The surface covered by this binder lies at the N-terminal end of an acyltransferase from Bacillota. It is a largely hydrophobic helical stretch, with basic residues near its start and loop residues alongside. The binder is an 81-residue miniprotein that meets it with two helices.

Target sequence: MRKIKLFQLMFFSNIKLMFIKFLNLNSVSYNYLSFINPKLKINIIGKRAKLTIGKKARIESGGSLRVSNGYISLGDFVDFKENTVIEANKGTVKIGNSVFLNRNCSIISCERIEIGEGTSLGANVLIYDHDHIYVREGSQPWNEIKSSPVIIGKNVWIGANTVILRGTKIGDNAVIAAGSVIKGEIPSHTLAYQERNTVFKEIS

Starting binder sequence: GKEDEIELAILKALHQFFKDFTKYNKKEHKKYEKANKAAGGKDPVIALNVIIFQLLTYMSKNMFVNVGMLIDALEAEMAAQ

All structures and effects on binding described here come from a prediction model, not from laboratory experiments. Each round makes one or two replacements in the current lead, the best design so far, and is compared with it. At the outset, the lead is the starting binder.

Round 1 tests p.Glu77Phe, in the binder's second helix, where glutamate forms a salt bridge with target Lys3. Predicted affinity is lower, and the replacement is dropped. The model cannot place the variant confidently. Phenylalanine has no charge to offer the lysine, which probably explains the loss.

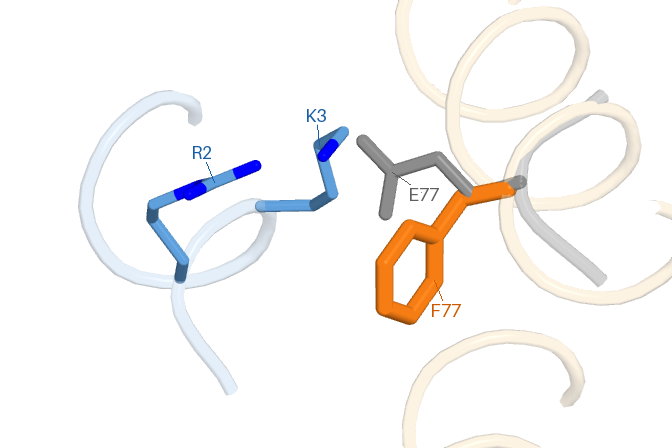
p.Glu77Phe is overlaid on the lead's pose, with the old side chain in gray, the new one in orange, and target Arg2 and Lys3 in blue. Throughout, dashed lines are the polar contacts of just the one model drawn; the text follows the consensus of the predictions, so the two can differ.

Round 2 introduces p.Leu55Ile in the same helix, at a leucine resting against target Lys21 and Phe22. The variant underperforms in silico and is set aside. No reliable complex emerges. Isoleucine is just as hydrophobic but branches nearer the backbone, so shape may be what matters here.

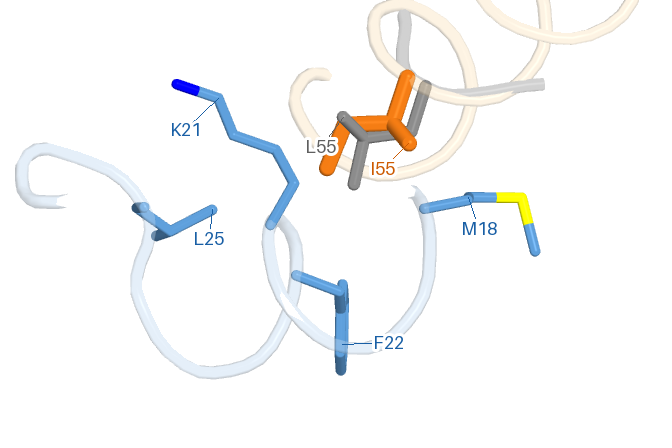
p.Leu55Ile is shown with target Met18, Lys21, Phe22 and Leu25.

Round 3 moves to the first helix with p.Glu7Ala/p.Ile10Val. Binder Glu7 lies against target Met1, Lys3 and Ile4 and hydrogen bonds to the backbone of Arg2, Lys3 and Ile4, while binder Ile10 touches Ile4. The pair is disfavored by the calculation and is not kept. Its binding geometry is uncertain. Alanine cannot make the glutamate's hydrogen bonds and valine offers less surface, but their effects cannot be separated.

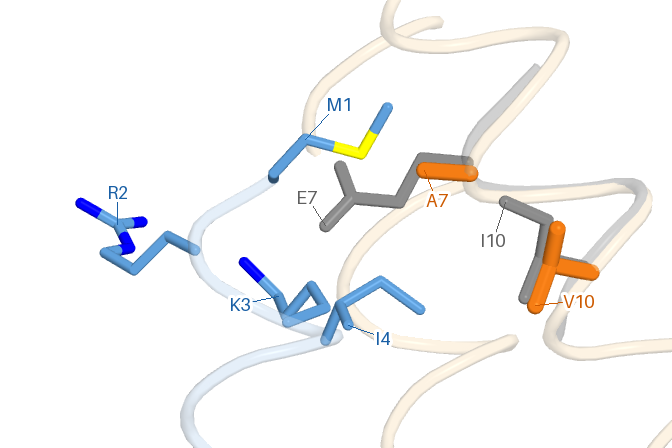
p.Glu7Ala/p.Ile10Val is overlaid on the lead's pose beside target Met1 through Ile4.

In round 4, p.Glu7Asp/p.Leu74Lys alters that same backbone-binding glutamate and a second-helix leucine that only grazes target Lys3. This variant is expected to be a weaker binder, so the lead stays. The model settles on no dependable arrangement. Aspartate may be too short to reach the backbone, the new lysine may repel Lys3, or both.

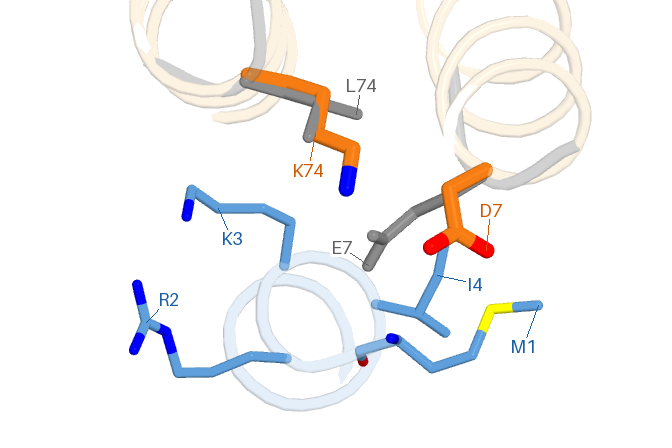
p.Glu7Asp/p.Leu74Lys is superimposed on the lead's pose near target Met1 through Ile4.

Round 5 tries p.Leu70Lys, at a second-helix leucine nestled among target Lys3, Leu6, Phe7 and Met10. The replacement is expected to hurt and is discarded. Where this variant would sit is unclear. A positive charge is presumably a poor match for a hydrophobic patch already bordered by lysine.

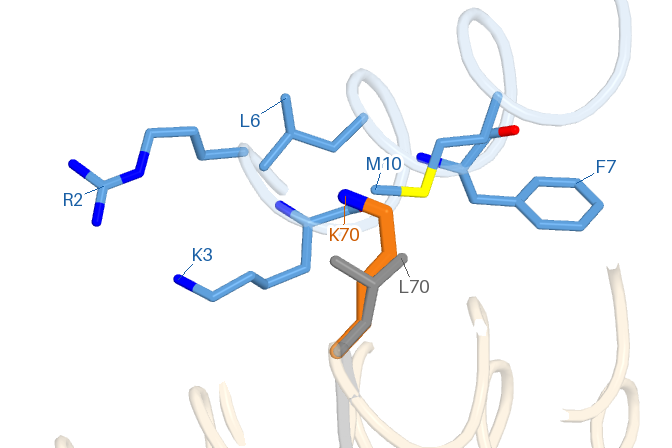
p.Leu70Lys is overlaid on the lead's pose among target Lys3, Leu6, Phe7 and Met10.

Round 6 combines p.Tyr58Arg/p.Ala73Gln in the second helix. The tyrosine barely reaches target Tyr32, and the alanine makes only glancing contact with target Lys3. The pair is favored by the calculation and enters the current lead. Arg58 now lies against target Tyr30 and hydrogen bonds to its backbone, while Gln73 hydrogen bonds to Lys3. Long polar side chains seem useful at these margins, although neither can be credited alone.

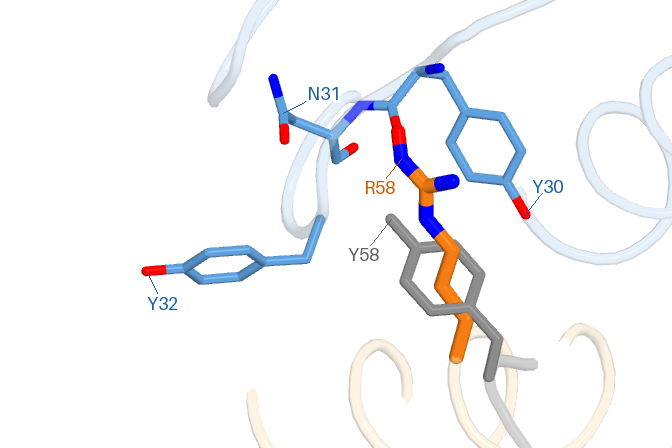
p.Tyr58Arg is shown beside target Tyr30, Asn31 and Tyr32.

Round 7 makes p.Leu48Ile, where the second helix touches target Phe22. Predicted affinity is essentially unchanged, and the lead keeps leucine. The isoleucine has no consistent contact with the target, suggesting that this peripheral interaction contributes little.

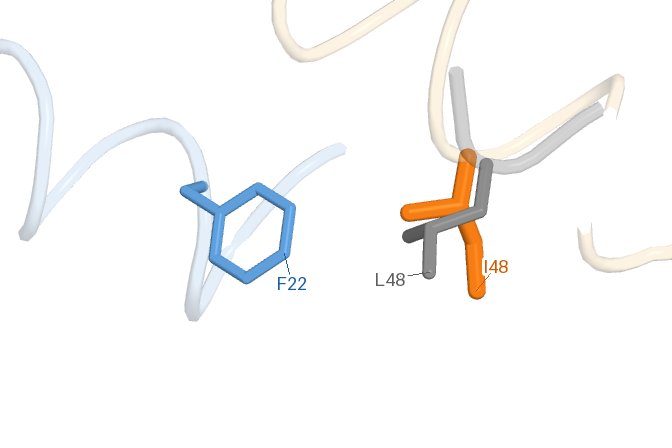
p.Leu48Ile is shown with target Phe22.

Round 8 brings p.Asn66Leu, at a second-helix asparagine lying against target Met10. Predicted affinity is much higher, and the variant becomes the current lead. Leucine touches both Met10 and target Tyr32, and binder Met69 gains contact with target Leu33. Meanwhile, binder Asn62 loses its hydrogen bond to target Asn14, and binder Met63 loses contact with target Phe7 and Met10. The likely benefit is that a nonpolar side chain covers this greasy spot without the cost of burying an amide.

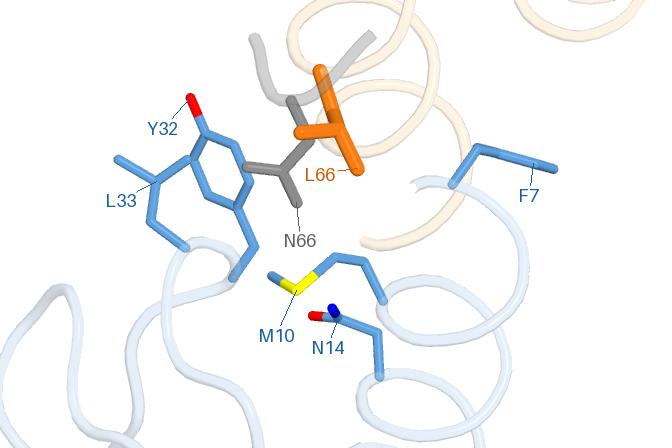
p.Asn66Leu is shown among target Phe7, Met10, Asn14, Tyr32 and Leu33.

Round 9 changes both helices through p.Ile10Asn/p.Met63Tyr. In the current lead, the isoleucine contacts target Met1 and Ile4, and the methionine contacts target Phe11 and Asn14. The variant underperforms badly in silico and is abandoned. It yields no trustworthy pose. Asparagine may weaken a hydrophobic contact, and a rigid ring may not fit where flexible methionine does; either could be responsible.

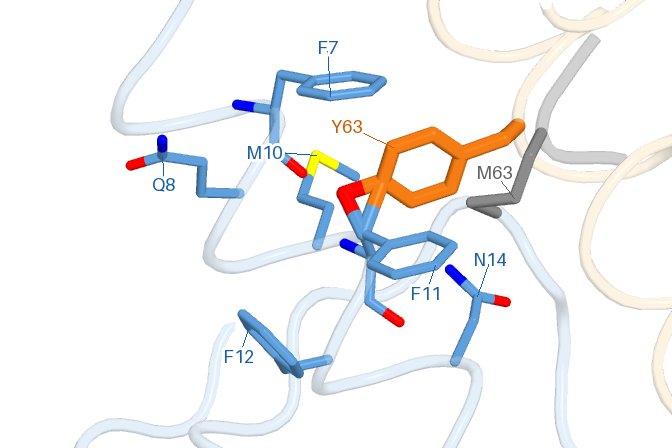
p.Met63Tyr is shown with nearby target residues, including Phe7, Met10, Phe11 and Asn14.

Round 10 examines p.Asn62Phe, at a second-helix asparagine that now rests against target Tyr32. The calculation strongly disfavors it, and asparagine stays. The predicted complex is unreliable. Aromatic rings can pair well, but perhaps there is too little room for another beside Tyr32.

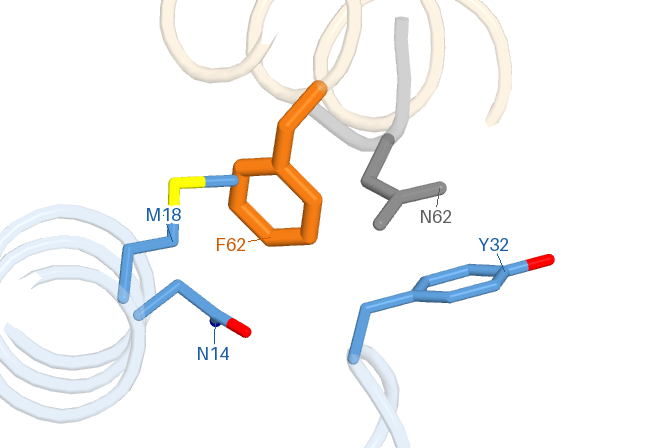
p.Asn62Phe is shown with target Asn14, Met18 and Tyr32.

Round 11 applies p.Ile10Tyr/p.Leu14Gln to the first helix, where the isoleucine covers target Met1 and Ile4 and the leucine meets target Phe7. A much weaker binder is expected, and neither replacement is retained. The model is unsure how the chains meet. Added bulk at binder position 10 or added polarity at 14 could disrupt this nonpolar face.

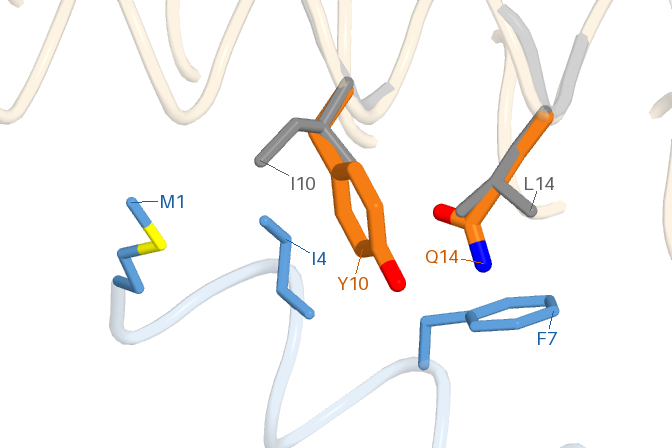
p.Ile10Tyr/p.Leu14Gln is overlaid on the lead's pose beside target Met1, Ile4 and Phe7.

Round 12 tests p.Glu7Trp, at the glutamate that hydrogen bonds to the backbone of target Arg2, Lys3 and Ile4. Predicted affinity is far lower, so glutamate remains. No convincing placement is found. A carboxylate suits the exposed backbone NH groups at the start of a helix, and tryptophan cannot accept those bonds. The need for a carboxylate with sufficient reach would also fit the alanine and aspartate variants.

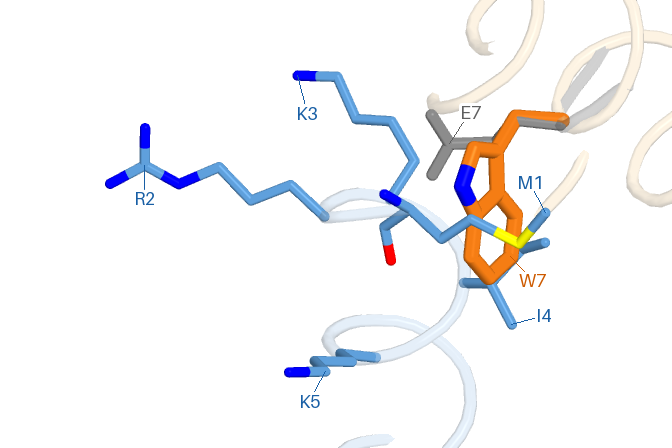
p.Glu7Trp is superimposed on the lead's pose next to target Met1 through Lys5.

Round 13 introduces p.Met59Leu, at a second-helix methionine touching target Ile15 and Met18. The variant outperforms the current lead in silico and takes its place. Leucine keeps the Met18 contact and meets target Asn14 instead of Ile15, while binder Met63 regains target Phe7. A compact, less flexible hydrophobic side chain may let the helices seat more closely.

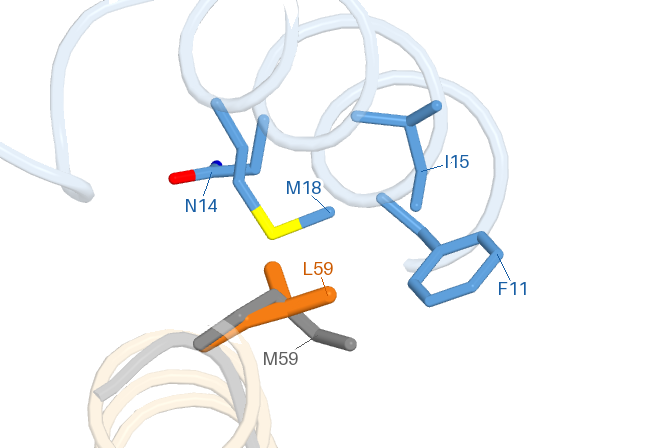
p.Met59Leu is shown among target Phe11, Asn14, Ile15 and Met18.

Round 14 pairs p.Leu56Tyr/p.Leu70Val in the second helix. Binder Leu56 contacts target Met18, and binder Leu70 contacts target Lys3 and Phe7. Together they are expected to hurt considerably, and both leucines stay. The variant's position on the target is uncertain. Tyrosine may crowd Met18, or valine, like lysine earlier, may fail to supply leucine's hydrophobic packing against Phe7.

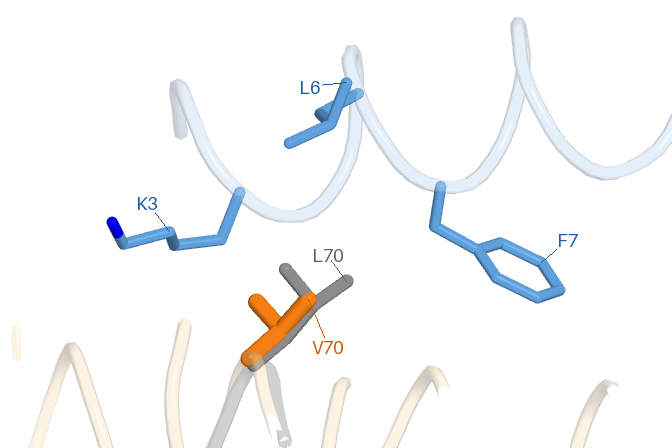
p.Leu70Val is overlaid on the lead's pose with target Lys3, Leu6 and Phe7.

Round 15 makes p.Val67Ala, at a second-helix valine lying against target Phe7. It is heavily disfavored by the calculation and is not adopted. Alanine still touches Phe7, but binder Gln73 loses its hydrogen bond to target Lys3. Binder Leu55 gains contact with target Lys21, and binder Arg58 leaves that lysine's like charge to recover interactions with target Tyr30 that the lead had lost. These mixed shifts do not explain so large a drop, though alanine may underfill the space beside Phe7.

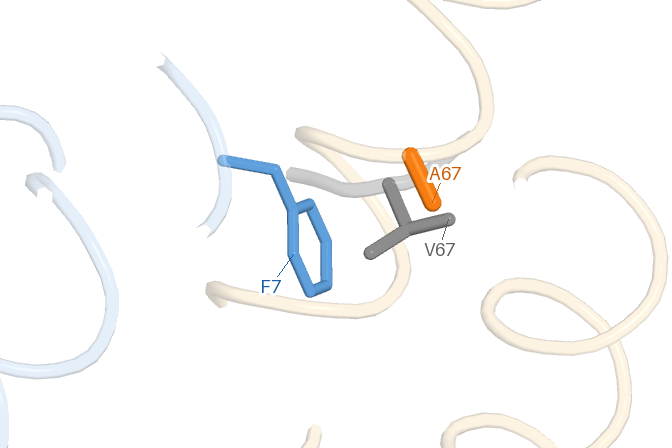
p.Val67Ala is shown against target Phe7.

Round 16 tries p.Ile10Leu/p.Glu77Asp. The first-helix isoleucine touches target Met1 and Ile4, and the second-helix glutamate now forms salt bridges with target Arg2 and Lys3. Predicted affinity is much lower, leaving the lead unchanged. The model offers no secure pose. Both replacements preserve chemical character, so the altered branching of leucine, the shorter reach of aspartate, or both may be at fault.

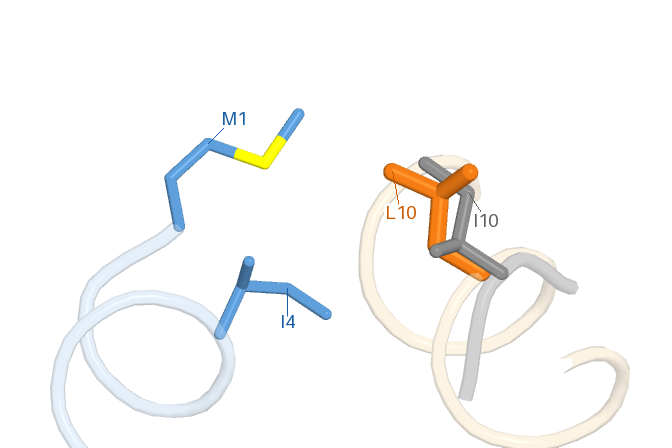
p.Ile10Leu is shown with target Met1 and Ile4.

The best design overall is the lead from round 13, carrying p.Tyr58Arg/p.Met59Leu/p.Asn66Leu/p.Ala73Gln. It is expected to be a much stronger binder than the starting design, and its interface is modelled with confidence.

Final binder sequence: GKEDEIELAILKALHQFFKDFTKYNKKEHKKYEKANKAAGGKDPVIALNVIIFQLLTRLSKNMFVLVGMLIDQLEAEMAAQ

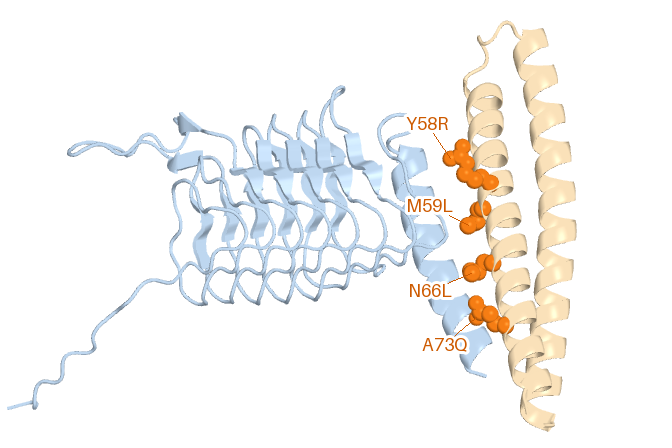
The final complex is shown with the target in pale blue, the binder in pale orange, and side chains that differ from the start as orange spheres.

For this target, the predictions favor a closely fitted hydrophobic face with polar anchors at the target's N-terminal end. Binder Glu7 holds the backbone of target Arg2 through Ile4, binder Glu77 pairs with Arg2 and Lys3, and binder Gln73 hydrogen bonds to Lys3. Along the target helix, the calculation prefers leucine at binder position 66 against Met10, at 59 against Asn14 and Met18, at 55 against Met18 and Phe22, and at 70 against Phe7, with valine at 67 also meeting Phe7. Binder Ile10, Leu14, Leu56 and Met63 extend this face and appear worth keeping, although they were changed only in pairs.

Binder position 48 tolerates isoleucine. Arg58 is an uncertain asset, since it arrived together with Gln73 and ends up near the like charge of target Lys21. The predictions argue against aromatic rings at binder positions 7, 62 and 77, a positive charge at 70, and a smaller side chain at 67. They also counsel caution with shortened acidic anchors and with seemingly conservative exchanges of leucine and isoleucine within the hydrophobic face.